The target is von Willebrand factor A domain-containing protein 5A from Muraenolepis orangiensis.

Target sequence: MGDGASSVESCEFDDYEESCEFDESADEPSQAPKDPMLQLVSLQRASGSWLLESPLATALGKTLQEVESSKPESVSPEVWATVLAVTWLHGFKMDAQVEWEFLAMKAVSWLHGEKVPCLTECLRAGNLLLGCQVQESSMGM

Starting minibinder: SEEERRRRAARILYAIYSFLSYVAFIIGKLEKMMGGDIRSRLRSLRKEVESLAERTLRLIEALQ

Predicted complex (target, then binder):
Amino acid sequence: MGDGASSVESCEFDDYEESCEFDESADEPSQAPKDPMLQLVSLQRASGSWLLESPLATALGKTLQEVESSKPESVSPEVWATVLAVTWLHGFKMDAQVEWEFLAMKAVSWLHGEKVPCLTECLRAGNLLLGCQVQESSMGM
Amino acid sequence: SEEERRRRAARILYAIYSFLSYVAFIIGKLEKMMGGDIRSRLRSLRKEVESLAERTLRLIEALQ
Repeated sequence: MGDGASSVESCEFDDYEESCEFDESADEPSQAPKDPMLQLVSLQRASGSWLLESPLATALGKTLQEVESSKPESVSPEVWATVLAVTWLHGFKMDAQVEWEFLAMKAVSWLHGEKVPCLTECLRAGNLLLGCQVQESSMGM
Repeated sequence: SEEERRRRAARILYAIYSFLSYVAFIIGKLEKMMGGDIRSRLRSLRKEVESLAERTLRLIEALQ
């Protein structure tokens, strides 16, 4: 019975692809949500960071497994999630920069306080995963 | 059109949400530097700003 099935989900006959989680038809959980920026910004914590979790991966157009398997070994999941969120904003939402620039400033402040040993490596890995070419300046470097 | 107005409103609300969230963050940093009554008043101010940010986010969600 150890089925990590999810949420709302609640009703209980597995035939149902329900999720708050709902969308357990895992085949396409990597599809970008209708408004990925709204999903991304709503997930940011007051500290400025993001958690490495399925809703974040969905906002980025990835599966959680893709995101987790791409994480550099030297950084925490929270650092990785935060690097990816900032990279995504710079890589895909520059035309709307005024809408998120202060959120990114908050995130960069948090990252600097974490004293990440290989932030450049994290950015490179994030660019590879997300398919963009965001510069180190986006991380306050 | 109505759809255009909703998109324009959402863009403005995103900018407001982003700014309010950052203001609360800055107040929080100042709160950590202070003690006593001033710290308590800054905490209250930060929470009021966070409430405004949350209300702004809910408006953005309503425009979806």

The structures and binding effects described here may be plausible, but all are computed rather than measured.

## Mutant 1: Y22L

Problem: Can leucine stand in for the aromatic Tyr22 on the binder's first helix?

Solution: Y22L scores below its parent, the starting design. Tyr22 lies against Phe102, Met105 and Lys106 on a target helix, while leucine reaches only Phe102. The longer, flatter side chain seems necessary to cover this patch, and tyrosine stays.

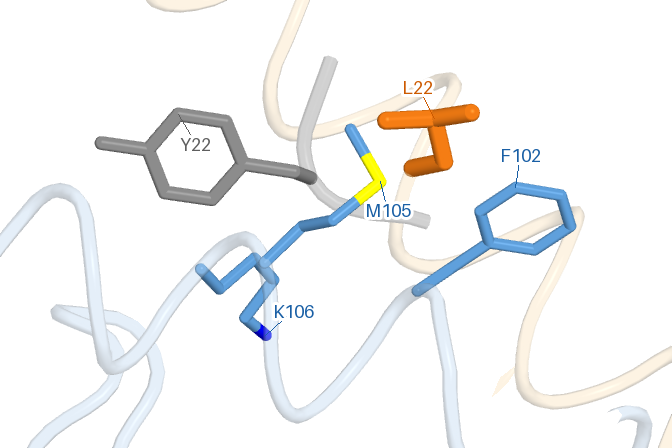
Y22L beside target Phe102, Met105 and Lys106, with the old side chain in gray, the new one in orange and target residues in blue. Throughout, dashed lines are the polar contacts of just the one model drawn; some don't hold up in repeat predictions, and the text doesn't count them.

## Mutant 2: S18T

Problem: What happens when Ser18, on the same binder helix, gains a methyl group to become threonine?

Solution: S18T is a predicted loss. Serine touches target Leu103 and hydrogen-bonds to the backbone of Phe102 and Leu103. Threonine keeps the contact but loses the bonds, and binder Gln64 stops resting against target Asp35. A branched side chain may fit poorly so close to the target's backbone.

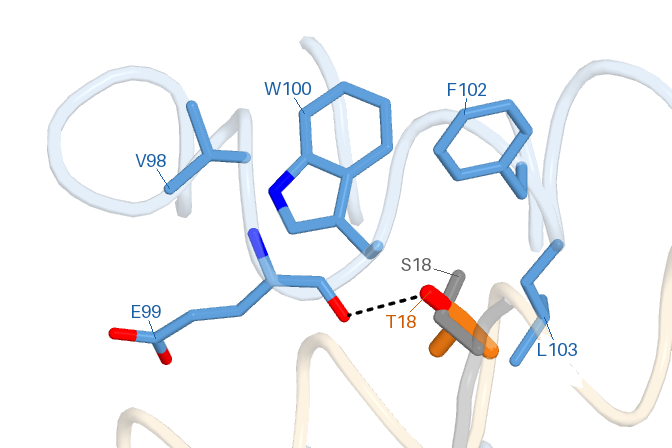
S18T near target Glu99, Phe102 and Leu103, with the old binder laid onto the new pose.

## Mutant 3: R11L

Problem: How does the binder fare with a nonpolar leucine replacing the charged Arg11 in its first helix?

Solution: The calculation strongly disfavors R11L. Arginine lies against target Glu99, but the mutant cannot be placed reliably on the target, so its contacts are unknown. A reasonable inference is that this acidic spot prefers a long, positively charged partner.

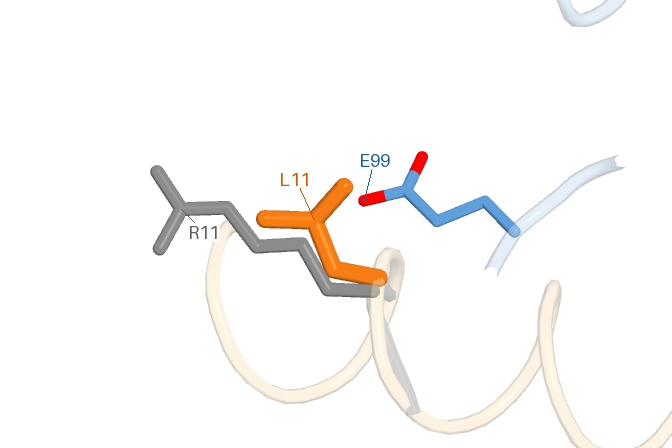
R11L beside target Glu99, with the mutant laid onto the parent's pose.

## Mutant 4: Y14M

Problem: What comes of trading the binder's Tyr14, a helical turn further along, for a flexible methionine?

Solution: Y14M is a predicted gain and becomes the parent. Tyrosine contacts target Met37, Leu38 and Glu99 and hydrogen-bonds to the Leu38 backbone. Methionine gives up that bond and Met37, keeps Leu38 and Glu99, and adds Val41.

Elsewhere, binder Tyr17, Glu61 and Gln64 ease away from target Val41, Leu38 and Asp35, respectively. Despite those losses, a pliable side chain may settle better against the nonpolar Leu38 and Val41.

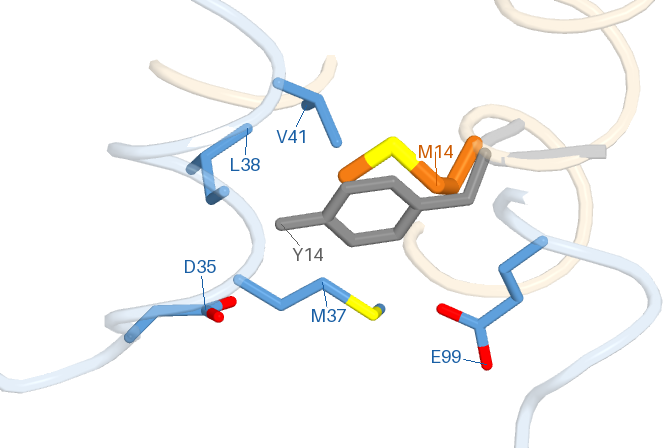
Y14M among target Asp35, Met37, Leu38, Val41 and Glu99.

## Mutant 5: E61F

Problem: Near the end of the binder's second helix, how does phenylalanine compare with Glu61?

Solution: E61F scores above the parent and is carried forward. Glutamate only grazes target Leu38, whereas the ring meets Pro33, Leu38 and Ser42. Covering this largely nonpolar surface appears to outweigh the loss of the hydrogen bond from binder Gln64 to target Asp35.

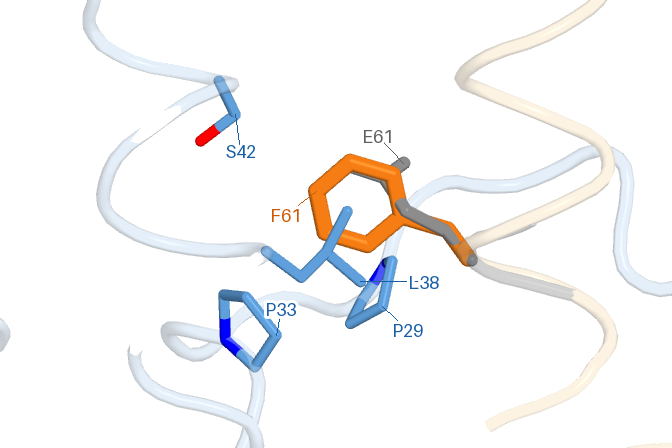
E61F near target Pro33, Leu38 and Ser42, with the old binder laid onto the new pose.

## Mutant 6: E3R

Problem: Does reversing the charge of Glu3, at the start of the binder's first helix, matter?

Solution: E3R scores about level with the parent and is not kept. Neither glutamate nor arginine makes a lasting contact with the target, which probably explains the indifference.

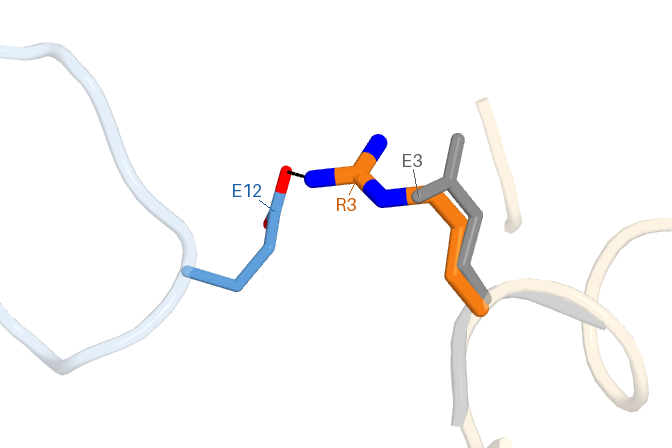
E3R and target Glu12, with the old binder laid onto the new pose.

## Mutant 7: A9V

Problem: What does a bulkier valine do in place of Ala9 on the binder's first helix?

Solution: A9V brings no clear predicted gain or loss, so alanine stays. The binder shifts on the target, but neither side chain engages it steadily.

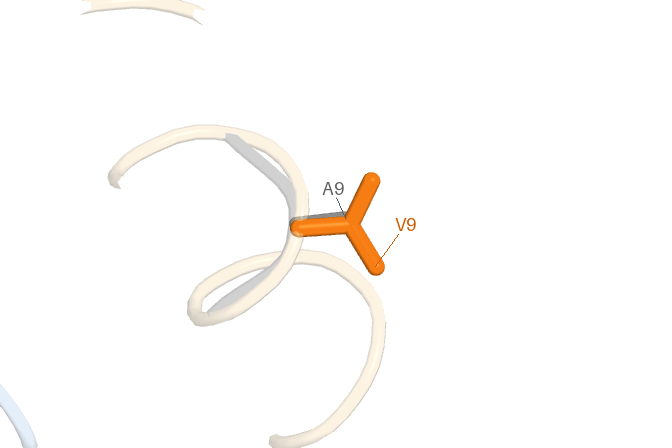
A9V, with the old binder laid onto the new pose and no target residue close enough to draw.

## Mutant 8: E3R+K47L+V49I+E54A

Problem: What if E3R returns alongside three swaps in the binder's second helix?

Solution: E3R+K47L+V49I+E54A is favored by the calculation, and all four swaps enter the parent. The pose shifts, yet none of these positions holds a steady target contact before or after, so their contacts do not explain the gain.

Changes in helix stability or overall charge could contribute. E3R alone makes little difference and the others are not tested singly, so no one swap earns the credit.

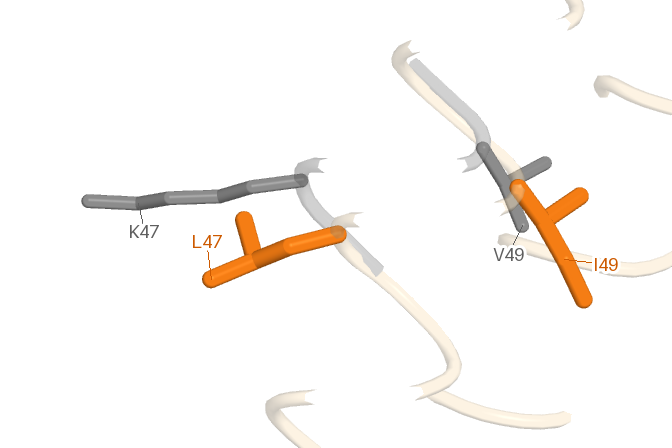
The K47L and V49I swaps, with no target residue close enough to draw.

## Mutant 9: F61W

Problem: How does the larger ring system of tryptophan do at binder position 61?

Solution: F61W roughly ties with the parent, which keeps Phe61. Phenylalanine now rests on target Leu38 and Ser42, while tryptophan contacts Leu38 and Gln39 and hydrogen-bonds to Ser42. Either ring seems to cover Leu38 adequately, and the new bond brings no evident advantage.

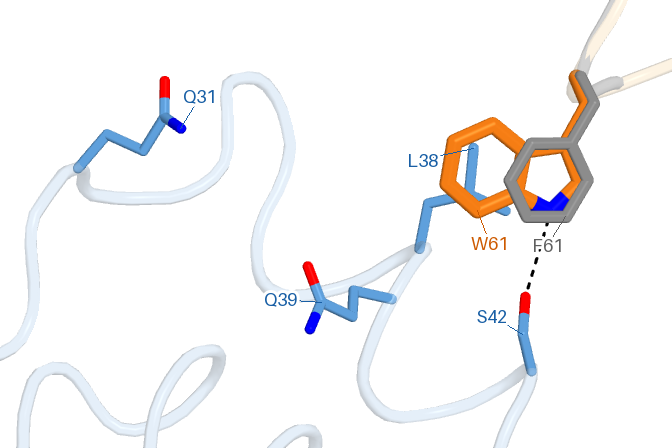
F61W beside target Gln31, Leu38, Gln39 and Ser42.

## Mutant 10: S18V+F19I+I60V+F61S

Problem: What follows from changing a pair of neighbors on each binder helix, including a phenylalanine in each pair?

Solution: S18V+F19I+I60V+F61S is a large predicted loss. Ile19 lacks the old ring's contact with target Phe102, and Ser61 lets go of target Leu38 and Ser42. Val18 touches target Phe102 and Leu103 but lacks the hydrogen bond that Ser18 makes to the Glu99 backbone in this parent. Val60 still reaches Leu38.

The binder also moves, separating its Arg11 and Met14 from target Glu99 and its Tyr17 from target Leu103. Removing both rings is a plausible cause, though the four effects cannot be separated.

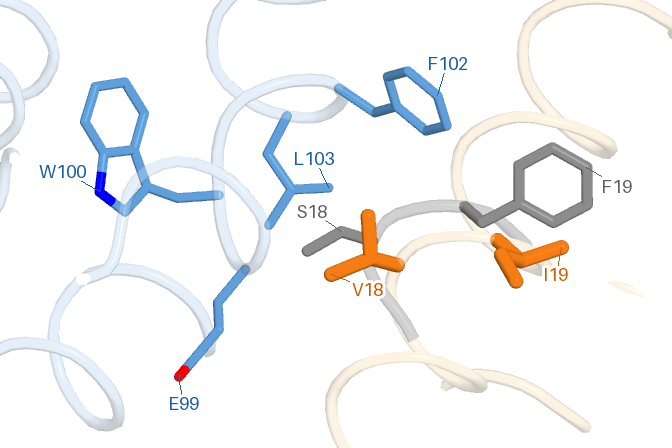
S18V and F19I near target Glu99, Trp100, Phe102 and Leu103.

## Mutant 11: R11K

Problem: How does lysine, also long and positive, compare with the binder's Arg11?

Solution: The calculation has no real preference, and R11K is not adopted. Lysine keeps the contact with target Glu99 and forms a salt bridge to it, while binder Lys29 loses its hydrogen bond to target Ser109. Set beside R11L, this suggests that either positive side chain can serve here.

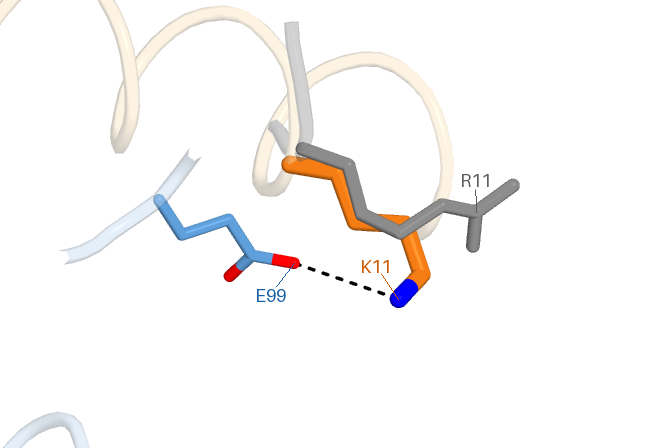
R11K beside target Glu99.

## Mutant 12: M14F+L30A+T56V+F61K

Problem: What happens when the binder gains a ring at position 14 and trades the one at 61 for lysine, with a further swap in each helix?

Solution: M14F+L30A+T56V+F61K scores far below the parent. Phe14 retains methionine's contacts with target Leu38, Val41 and Glu99 and adds Met37, and binder Ser18 gains hydrogen bonds to the target backbone at Phe102 and Leu103.

Lys61, however, only skims Leu38 and Ser42, and binder positions 30 and 56 remain without steady target contacts. Losing Phe61 may contribute, but the other swaps could matter as much.

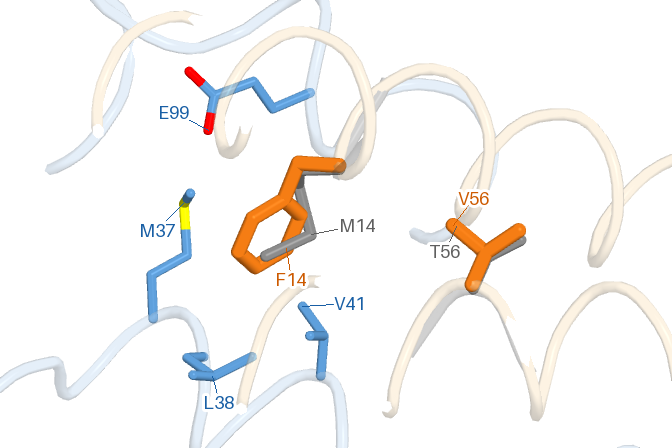
M14F and T56V, shown with target Met37, Leu38, Val41 and Glu99.

## Mutant 13: M14F+S18T+S21T+F61L

Problem: How does M14F fare with two serine-to-threonine swaps in the binder's first helix and a leucine at position 61?

Solution: M14F+S18T+S21T+F61L is heavily disfavored by the calculation. No trustworthy arrangement of the complex emerges, so the new contacts cannot be read. In the parent, Met14, Ser18 and Phe61 all engage the target, and Ser21 brushes target Leu103 and Lys106. S18T is unfavorable alone in the starting design and may be part of the trouble.

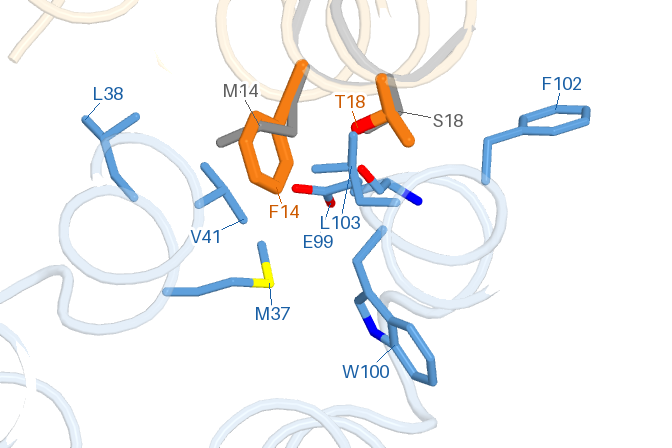
M14F and S18T near target Leu38, Val41, Glu99 and Leu103, with the mutant laid onto the parent's pose.

## Mutant 14: K29N

Problem: What is the effect of a shorter, neutral asparagine at Lys29, late in the binder's first helix?

Solution: K29N leaves the prediction essentially unchanged, and lysine stays. The hydrogen bond to target Ser109 disappears and asparagine finds no steady partner, while binder Ala15 picks up a contact with target Val98. Either the bond is worth little or the new contact offsets it.

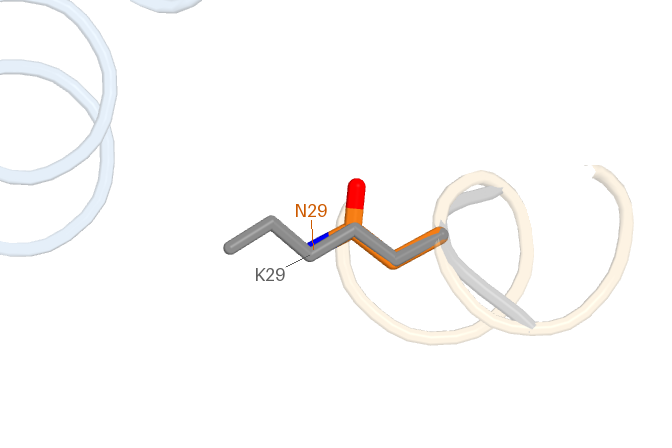
K29N, with the old binder laid onto the new pose and no target residue close enough to draw.

## Mutant 15: F61E

Problem: In the present parent, what happens if binder position 61 reverts to glutamate?

Solution: F61E comes out as a predicted loss. Phenylalanine covers target Leu38 and Ser42, whereas glutamate hardly reaches Leu38. This mirrors the earlier E61F swap and supports the idea that the patch prefers a broad nonpolar face to an acidic group.

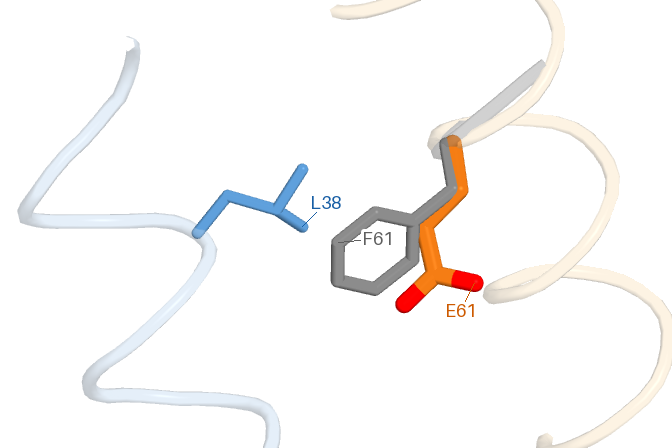
F61E beside target Leu38, with the old binder laid onto the new pose.

## Mutant 16: S18A

Problem: What does removing the hydroxyl from the binder's Ser18 do?

Solution: S18A scores on a par with the parent, so serine remains. The pose shifts, and alanine keeps the contact with target Leu103 without serine's hydrogen bond to the Glu99 backbone. Since threonine is disfavored, albeit in an earlier parent, small size seems to matter more here than hydrogen bonding.

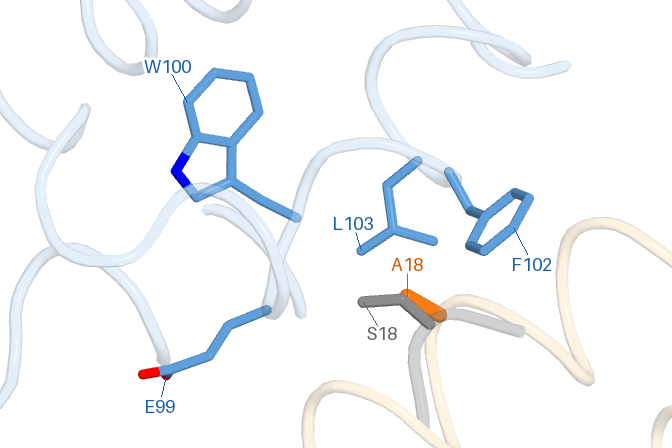
S18A near target Glu99, Trp100, Phe102 and Leu103.

## Mutant 17: R11Y

Problem: How does tyrosine, large but uncharged, do in place of the binder's Arg11?

Solution: R11Y scores below the parent. Tyrosine still leans on target Glu99, but the binder shifts and its Met14 loses touch with target Leu38. With lysine tolerated and both leucine and tyrosine disfavored, positive charge looks like the useful property at this position.

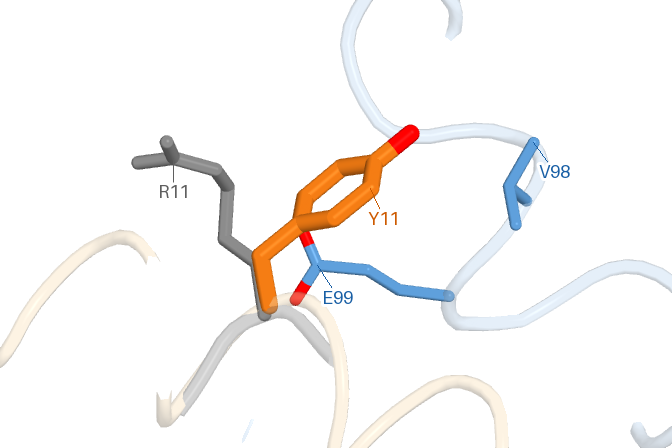
R11Y beside target Val98 and Glu99, with the old binder laid onto the new pose.

## Mutant 18: M14L+I26L+E48A+F61K

Problem: What comes of placing two leucines in the binder's first helix, and an alanine and a lysine in its second?

Solution: For M14L+I26L+E48A+F61K, the predicted loss is large. Leu14 keeps target Glu99 but no longer reaches Leu38 or Val41, and Lys61 makes only glancing contact with Leu38 and Ser42. Binder Lys29 also loses its bond to target Ser109.

Binder positions 26 and 48 have no steady target partner before or after. Uncovering the Leu38 patch from both helices is a likely explanation, though no swap is isolated.

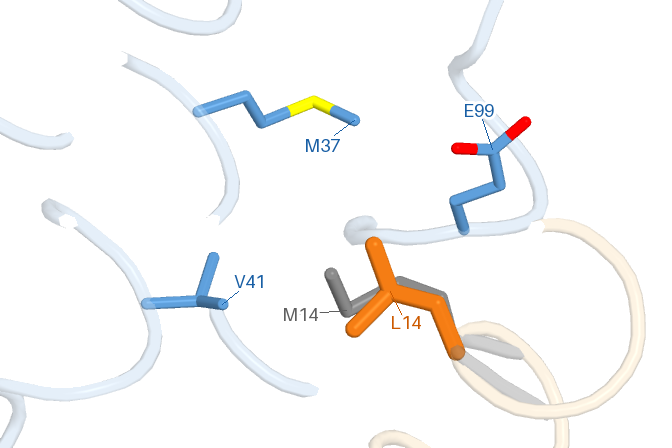
M14L near target Met37, Val41 and Glu99, with the old binder laid onto the new pose.

## Mutant 19: M14F+L30A+A54R+T56V

Problem: How do M14F, L30A and T56V fare when the binder keeps Phe61 and takes an arginine at position 54?

Solution: The calculation strongly disfavors M14F+L30A+A54R+T56V. The pose shifts and Phe14 again adds target Met37 to methionine's contacts, while the other three positions stay without lasting target contacts.

The contacts alone do not explain the result. Every mutant containing M14F scores far below the parent, but none tests it alone. The rigid ring may fit badly, or a swap such as L30A may weaken the binder's own fold.

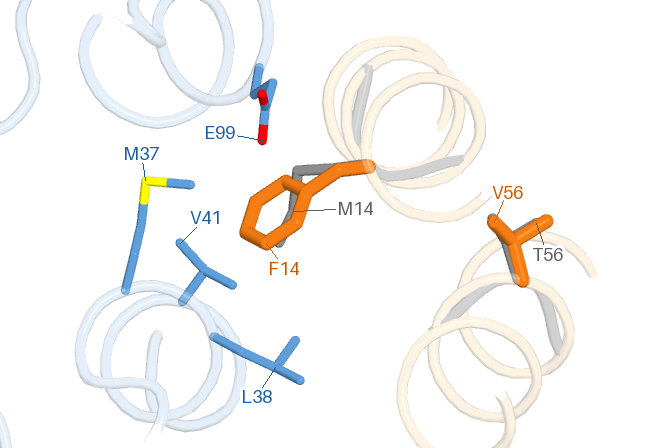
M14F and T56V with target Met37, Leu38, Val41 and Glu99, the old binder laid onto the new pose.

## The resulting design

The best design overall is mutant 8, which carries E3R+Y14M+K47L+V49I+E54A+E61F relative to the start. It scores far above the starting design, and its interface is predicted with confidence.

Final sequence: SERERRRRAARILMAIYSFLSYVAFIIGKLEKMMGGDIRSRLRSLRLEIESLAARTLRLIFALQ

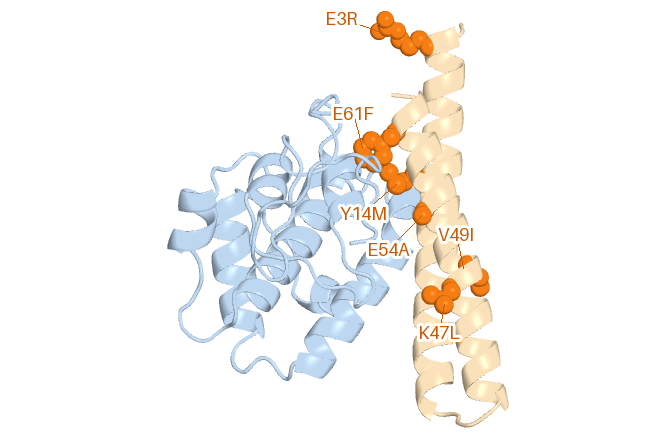
The whole final complex, with the target in pale blue, the binder in pale orange and side chains that differ from the start as orange spheres.

## What this target wants

The predictions favor a binder that covers two helical patches on the target. At the patch formed by Leu38, Val41 and Ser42, they favor a flexible methionine at binder position 14 and an aromatic ring, phenylalanine or tryptophan, at 61. Binder Leu57 and Ile60 add nonpolar contacts alongside.

Along the target stretch from Glu99 to Ser109, they favor arginine or lysine at binder position 11, facing Glu99, and a small serine or alanine at 18, against Leu103. Tyrosine at 22 spans target Phe102, Met105 and Lys106. Binder Tyr17, Phe19 and Phe25 also line this stretch, though none is tested alone, while the hydrogen bond from Lys29 appears dispensable.

Single swaps in the binder argue against leucine or tyrosine at 11, tyrosine at 14, threonine at 18, leucine at 22 and glutamate at 61. Phenylalanine or leucine at 14 and lysine, serine or leucine at 61 appear only in strongly disfavored combinations, so the case against each is less certain. Positions away from the interface can also move the prediction. At the interface itself, the calculation seems to favor side chains of suitable size, shape and charge over extra hydrogen bonds.